Computed sequence changes in a helical minibinder against the GrlR protein of Caenispirillum

The target is GrlR from Caenispirillum, annotated as a negative regulator of type III secretion. The chosen site poses a mixed chemical problem. Its exposed hydrophobic side chains, Leu60, Leu88, Leu91, Met94 and Phe96, call for nonpolar cover, yet they sit among the acids Asp76, Asp89, Asp90 and Asp93, with His49 and Arg118 nearby. A binder must bury the first group without leaving the second unanswered. All structures and outcomes here are model predictions; none comes from an experiment.

Target sequence: MTRAARQTESRDMLSQEAAMPVEGFWIVRVEQDAAGDATGATLTLDRGHLTGGDDTYYYLGTYRQEPDDTLALDIDATRYAGDPPPALDDLQDMVFLRLTLRPRGGSADLWEGEVVDRVTEDAEPVRAVARRVAAWR

Starting binder sequence: SLERMAKYIEETKELAKTSAKKALEVEEKLEKEFENLEHDDKRLKRIMKKLLKKFKFTLEQLDETDDEDDKKRYVQNVEIIAMKQNMVVEAMAN

The starting binder is a 94-residue helical protein that meets the target with its third and fourth helices. On helix 3, Ile47, Lys50 and Leu51 lie against target Leu91, Arg43 pairs with Asp89, Lys54 hydrogen-bonds to the backbone of Leu91 and Met94, and Phe57 covers Phe96, Arg118 and Val119. On helix 4, Arg73 pairs with Asp76 and Lys84 with Asp93, while Asn77, Ile80 and Ile81 rest on Met94. Each mutant below is compared with the parent, the best design so far.

The first mutant carries K84Y + A91W, both on helix 4. Lys84 forms a salt bridge with target Asp93, and Ala91 only grazes Leu88. Binder with K84Y + A91W: a predicted hit comparable to the parent, which is retained. Tyr84 still touches Asp93 but without a charge to offer, and Trp91 now lies against Ala87. The new aromatic contact may offset the lost salt bridge, though the pair cannot show this.

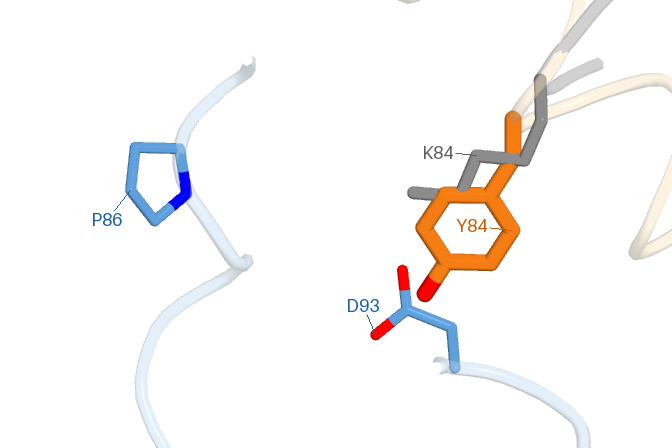
Close-up of K84Y with target residues Pro86 and Asp93 in blue, the old side chain in gray and the new one in orange. These views use one predicted model apiece and draw its polar contacts as dashes; some don't hold up in repeat predictions, and the text doesn't count them.

The next mutant carries I47M on helix 3, where Ile47 sits against target Leu88 and Leu91. With I47M, predicted binding holds steady, and the parent stays. Met47 keeps both leucines and adds contact with Asp89. Exchanging one nonpolar side chain for another of similar bulk probably changes little here.

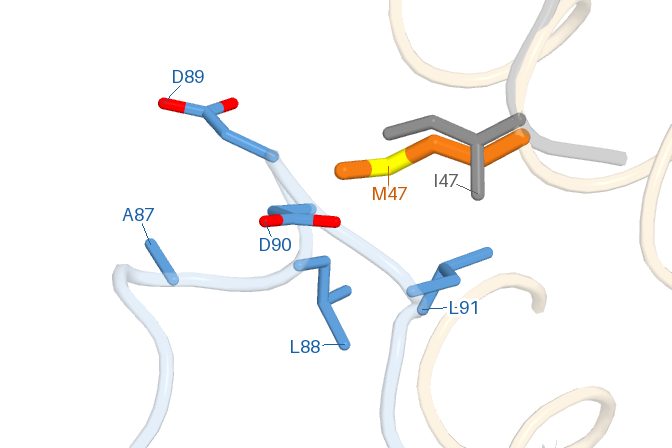
Close-up of I47M with target residues Ala87, Leu88, Asp89, Asp90 and Leu91.

Q61Y + K84V touches both helices. Gln61, on helix 3, lies at the margin of Phe96 and Arg118; Lys84 holds its salt bridge with Asp93. It is Q61Y + K84V whose consequences for predicted binding are reported here: binding worsens greatly, and the parent is kept. The model finds no reliable placement for this mutant, so no new contacts can be read. Valine cannot pair with Asp93, which may contribute, but the two edits are not separated.

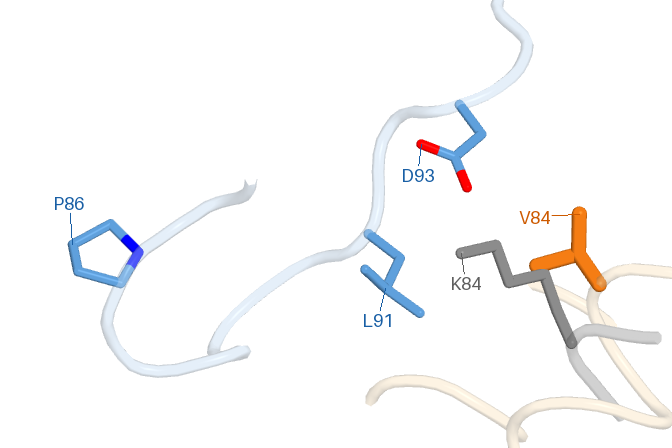
Close-up of K84V with target residues Pro86, Leu91 and Asp93.

R73Y alters helix 4, where Arg73 lies along target Leu60 and Gly61 and forms a salt bridge with Asp76. Relative to the parent, R73Y makes the binder a far poorer predicted binder of the target, and it is not carried forward. The docked arrangement is no longer predicted with confidence. Tyrosine has no positive charge to answer Asp76, a likely part of the loss.

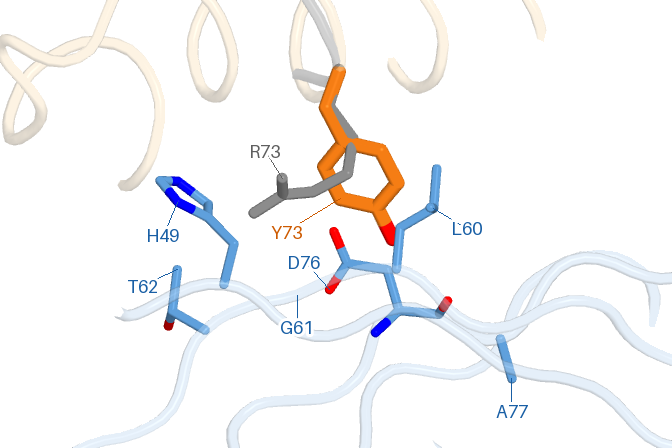
Close-up of R73Y laid onto the earlier design's pose, with target residues His49, Leu60, Gly61, Thr62, Asp76 and Ala77.

K53R + F57L falls on helix 3. Lys53 is marginal to target Val119, while Phe57 covers Phe96, Arg118 and Val119. If one had to sum up the predicted effect of K53R + F57L in a word, it would be worse; the parent stands. Arg53 gains contact with Val119 and a hydrogen bond to its backbone, but Leu57 loses Phe96 and keeps only a light touch on Arg118 and Val119. The smaller, non-aromatic side chain plausibly covers less, although the edits were made together.

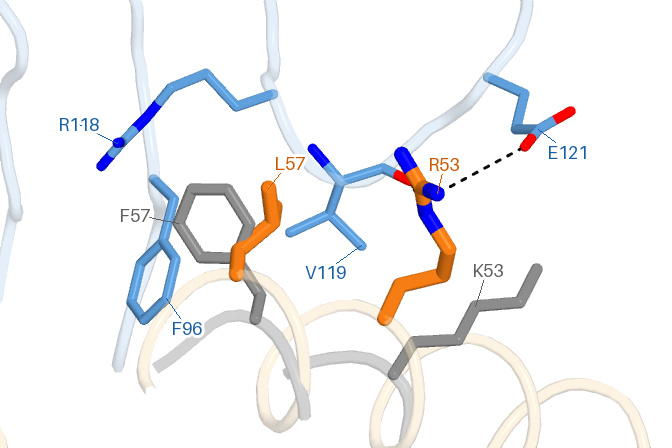
Close-up of K53R and F57L with target residues Phe96, Arg118, Val119 and Glu121.

T58S is a one-residue edit on helix 3, where Thr58 makes only slight contact with target Phe96. Binder with T58S: a stronger predicted hit than the parent, and so the new parent. Ser58 touches Phe96 just as lightly. Elsewhere Ile47 reaches Asp89 and Arg73 packs against Asp76, while Arg43 loses its salt bridge with Asp89. These mixed shifts do not explain the gain.

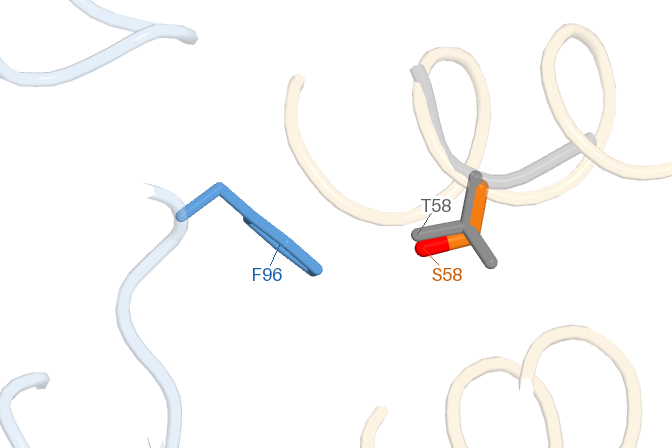
Close-up of T58S with target residue Phe96.

S19D lies in a loop, and Ser19 has no steady contact with the target. With S19D, predicted binding holds steady, and the T58S design remains the parent. Asp19 also makes no steady contact, which fits a position away from the interface.

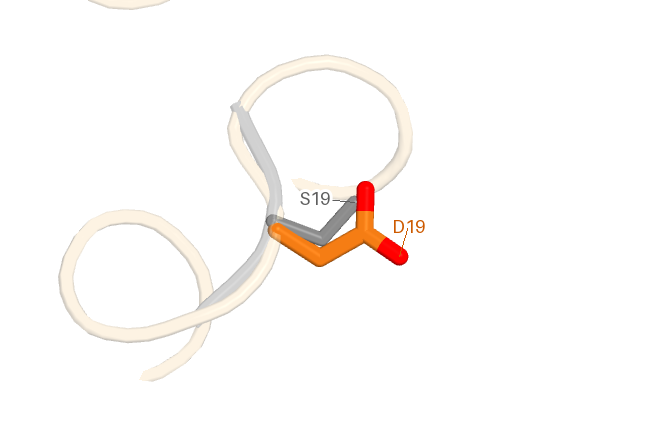
Close-up of S19D, where no target residue is close enough to be drawn.

N77D returns to helix 4, where Asn77 hydrogen-bonds to target Asp76 and packs on Met94. It is N77D whose consequences for predicted binding are reported here: binding worsens greatly, and the parent is unchanged. The prediction no longer settles on a dependable complex. A second negative charge beside Asp76 would be expected to repel it.

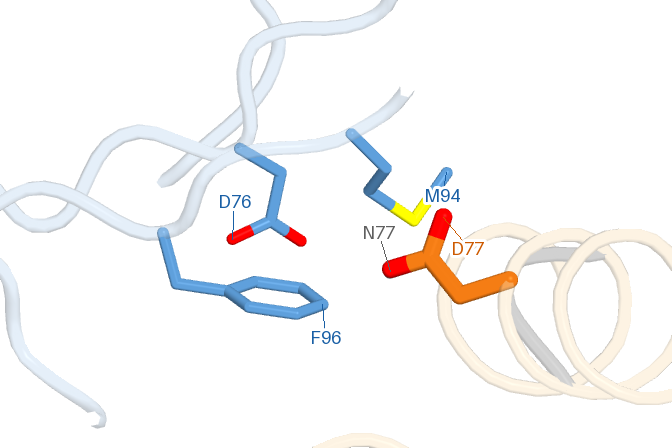
Close-up of N77D laid onto the earlier design's pose, with target residues Asp76, Met94 and Phe96.

K50A + N77F joins the two helices. Lys50 packs on target Leu91; Asn77 hydrogen-bonds to Asp76 and packs on Met94. Relative to the parent, K50A + N77F makes the binder a better predicted binder of the target, and it becomes the new parent. Ala50 keeps Leu91, and Phe77 covers both Met94 and Phe96. Tyr74 takes up a hydrogen bond to Asp76 and Arg43 regains its salt bridge with Asp89, while Asp70 loses its hydrogen bond to His49. Added aromatic cover over a nonpolar patch is a reasonable explanation, but the edits' shares are unknown.

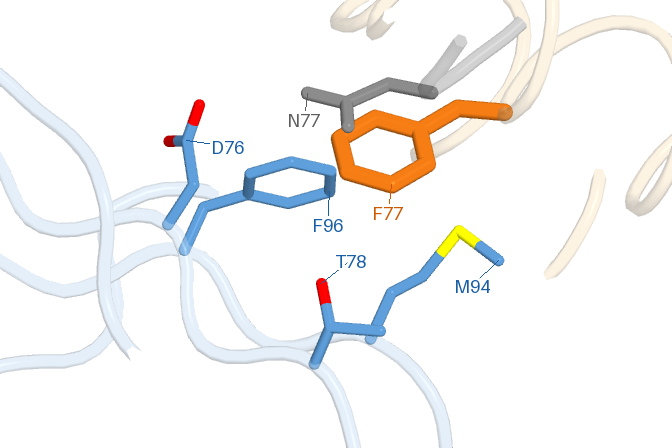
Close-up of N77F with target residues Asp76, Thr78, Met94 and Phe96.

Q61R + R73K is built on that parent. Gln61 lies at the edge of target Arg118; Arg73 packs on Leu60 and pairs with Asp76. If one had to sum up the predicted effect of Q61R + R73K in a word, it would be worse, and by a wide margin; the parent stays. Lys73 keeps the salt bridge but not the contact with Leu60, and Arg61 brings a positive charge close to Arg118. Repulsion there may matter, as may the lost packing; the pair does not tell them apart.

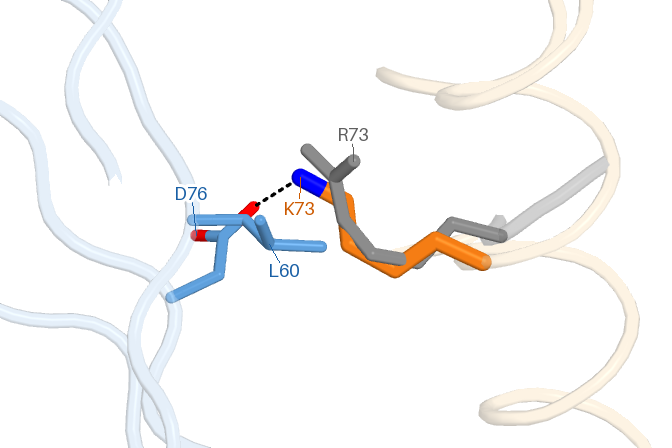
Close-up of R73K with target residues Leu60 and Asp76.

R73F tests the same helix 4 position alone, with Arg73 again on target Leu60 and paired with Asp76. Binder with R73F: a far weaker predicted hit than the parent, which is retained. The binder is modelled in a different pose, with Phe73 against His49. Phenylalanine cannot replace the charge pairing with Asp76, a probable factor.

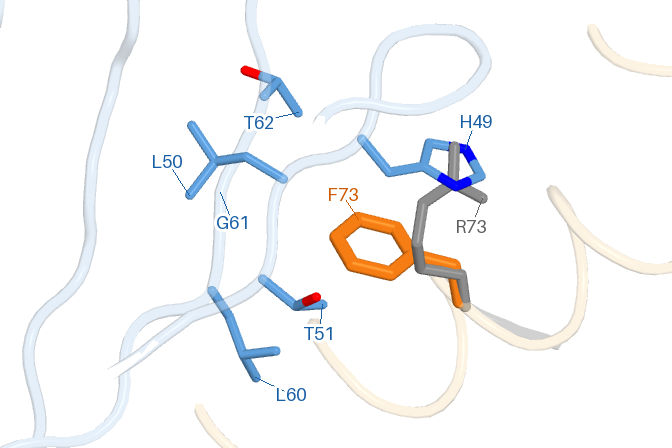
Close-up of R73F with the old binder laid onto the new pose, and target residues His49, Leu50, Thr51, Leu60, Gly61 and Thr62.

K54L changes the helix 3 lysine that hydrogen-bonds to the backbone of target Leu91 and Met94 and packs on Phe96. With K54L, predicted binding weakens greatly, and the edit is dropped. The pose shifts, leaving Leu54 without a steady target contact. Leucine's nonpolar side chain cannot make those hydrogen bonds, which likely contributes.

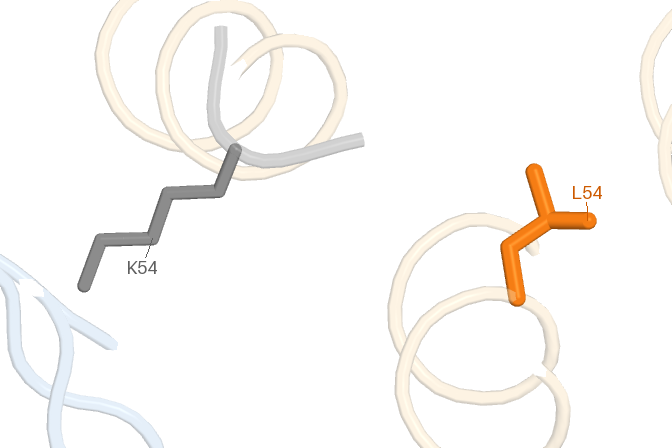
Close-up of K54L with the old binder laid onto the new pose, where no target residue is close enough to be drawn.

R43L alters helix 3, where Arg43 forms a salt bridge with target Asp89. It is R43L whose consequences for predicted binding are reported here: binding worsens greatly, and the parent holds its place. Leu43 has no steady contact. Ile47 gains Leu88 and Asp89, but Lys54 loses Phe96 and Met87 loses Ala87. Leaving Asp89 without its charged partner is a plausible cause.

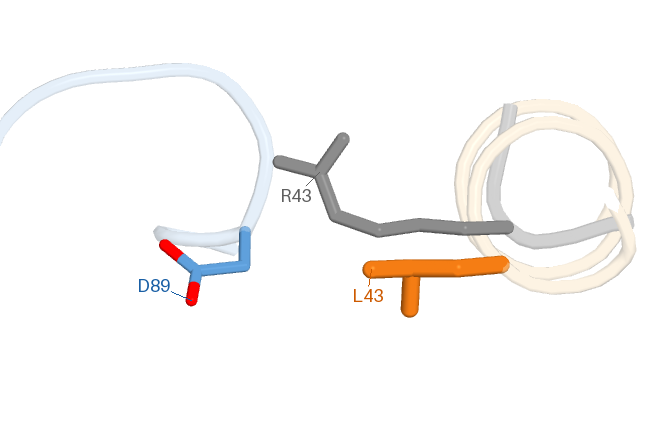
Close-up of R43L with target residue Asp89.

K84Y now appears alone in the current parent, where Lys84 pairs with target Asp93 and hydrogen-bonds to the backbone of Asp90. Relative to the parent, K84Y makes the binder a far poorer predicted binder of the target, and it is not kept. Tyr84 packs on Leu91 and hydrogen-bonds to Asp93, but the salt bridge is gone. The missing positive charge may explain the loss in this background; the earlier mutant with A91W did not show the same cost.

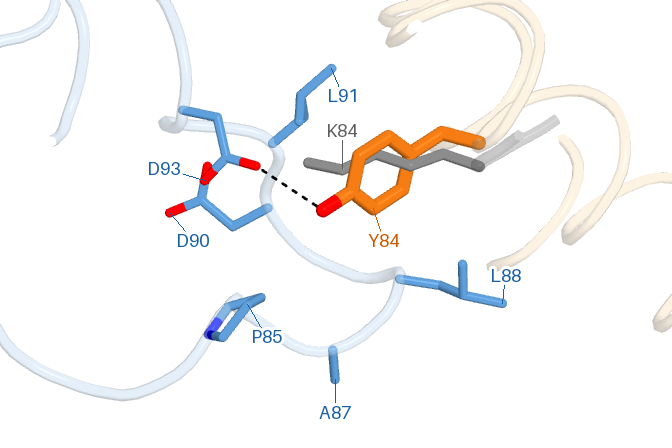
Close-up of K84Y with target residues Pro85, Ala87, Leu88, Asp90, Leu91 and Asp93.

A50Q acts on helix 3, where Ala50 packs on target Leu91. If one had to sum up the predicted effect of A50Q in a word, it would be worse, again by a wide margin; the parent remains. Gln50 still packs on Leu91, Ile47 gains Asp89 and Met87 loses Ala87. These small changes do not account for so large a drop.

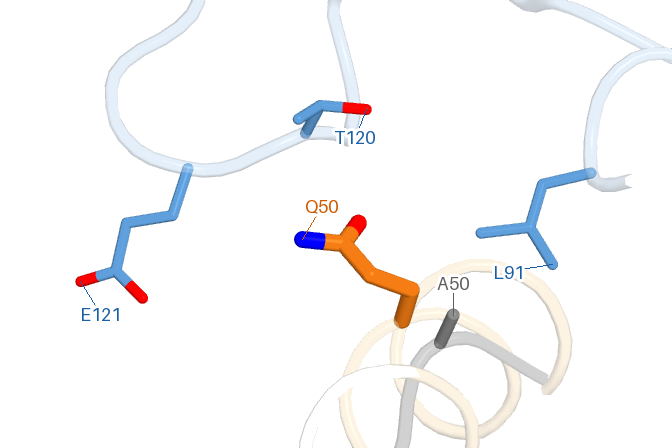
Close-up of A50Q with target residues Leu91, Thr120 and Glu121.

L51Y + V88W places one edit on each helix. Leu51 packs on target Leu91, and Val88 on Leu88. Binder with L51Y + V88W: a weaker predicted hit than the parent, which is retained. Tyr51 keeps Leu91 and adds a hydrogen bond to the backbone of Leu88; Trp88 keeps Leu88. No lost contact explains the result, though the larger side chains may fit less well.

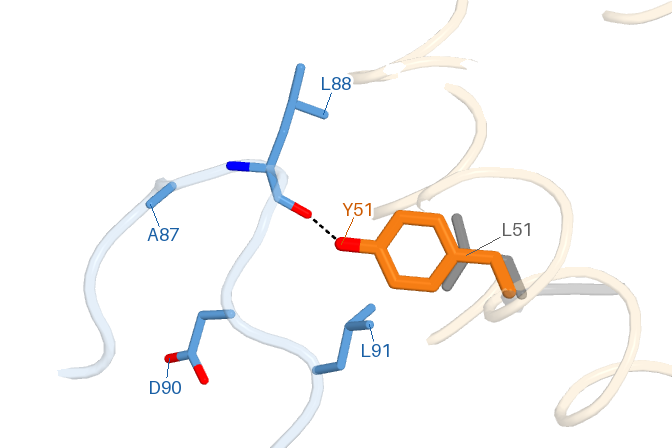
Close-up of L51Y with target residues Ala87, Leu88, Asp90 and Leu91.

F57R returns to the helix 3 aromatic that covers target Phe96, Arg118 and Val119. With F57R, predicted binding weakens greatly, and the parent is unchanged. No trustworthy docked model results. Arginine replaces a nonpolar aromatic ring with a positive charge near Arg118, a likely mismatch.

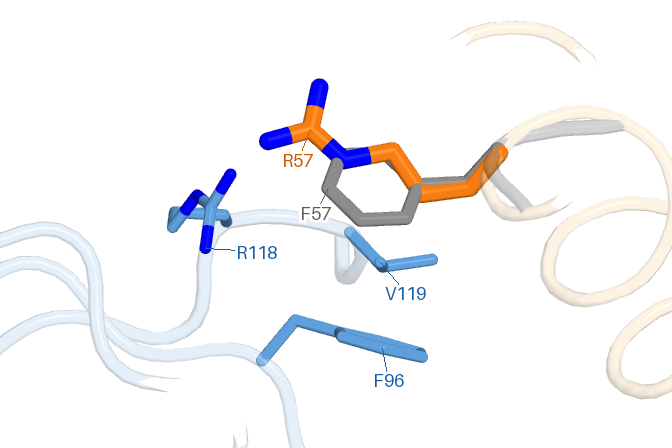
Close-up of F57R laid onto the earlier design's pose, with target residues Phe96, Arg118 and Val119.

D67L sits in a loop, where Asp67 comes only marginally near target His49. It is D67L whose consequences for predicted binding are reported here: binding worsens greatly, and the edit is set aside. The model cannot place this mutant with assurance. Such a slight contact does not readily explain the size of the loss.

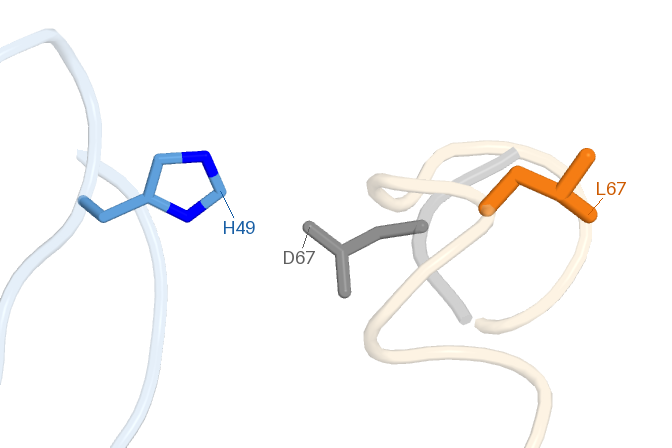
Close-up of D67L laid onto the earlier design's pose, with target residue His49.

F57I + Q61E changes two helix 3 residues: Phe57, on target Phe96, Arg118 and Val119, and Gln61, at the edge of Arg118. Relative to the parent, F57I + Q61E makes the binder a far poorer predicted binder of the target, and the parent is kept. The complex again lacks a confident placement. Isoleucine is nonpolar but lacks the aromatic ring, which may matter; the part played by Glu61 is unresolved.

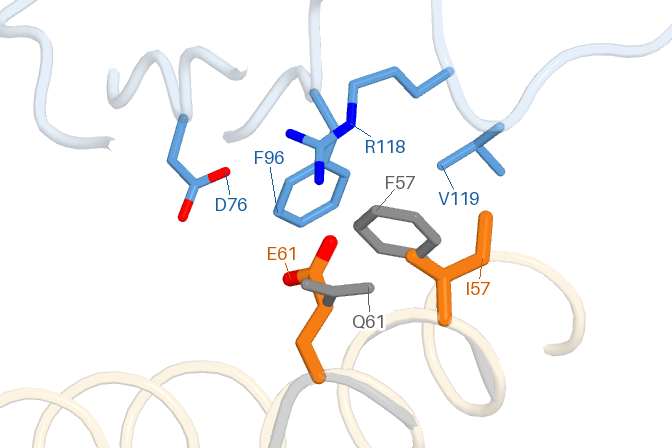
Close-up of F57I and Q61E laid onto the earlier design's pose, with target residues Asp76, Phe96, Arg118 and Val119.

The best design overall is therefore the parent carrying T58S + K50A + N77F, predicted to bind far better than the starting binder.

Final binder sequence: SLERMAKYIEETKELAKTSAKKALEVEEKLEKEFENLEHDDKRLKRIMKALLKKFKFSLEQLDETDDEDDKKRYVQFVEIIAMKQNMVVEAMAN

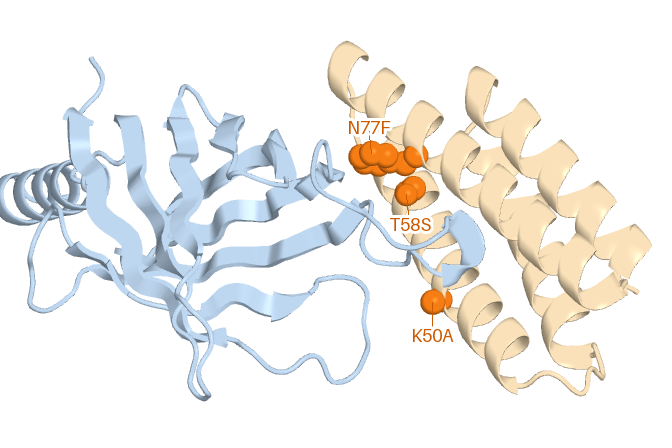
The whole final complex, with the target in pale blue, the binder in pale orange and the side chains that differ from the start as orange spheres.

Taken together, the predictions favor a binder that pairs nonpolar cover with well-placed positive charge. Position 57 favors phenylalanine over Phe96, Arg118 and Val119: leucine, isoleucine and arginine all fare worse, though the first two were tested with companion edits. Position 77 favors phenylalanine on Met94 and Phe96, with the caveat that it arrived alongside K50A, and disfavors aspartate beside Asp76. Position 73 favors arginine, which both pairs with Asp76 and packs on Leu60; tyrosine and phenylalanine lose the charge, and lysine, tested with Q61R, loses the packing. Arg43 for Asp89 and Lys54 for the backbone of Leu91 and Met94 also appear hard to replace with leucine. Lys84 suits Asp93 in the final background, although tyrosine was tolerated earlier beside Trp91. Near Leu91, position 47 accepts isoleucine or methionine, and position 50 favors alanine over glutamine for reasons the contacts leave open. What to avoid is removing positive charge that faces the acids, adding negative charge beside Asp76, or trading the aromatic at position 57 for a smaller or charged side chain.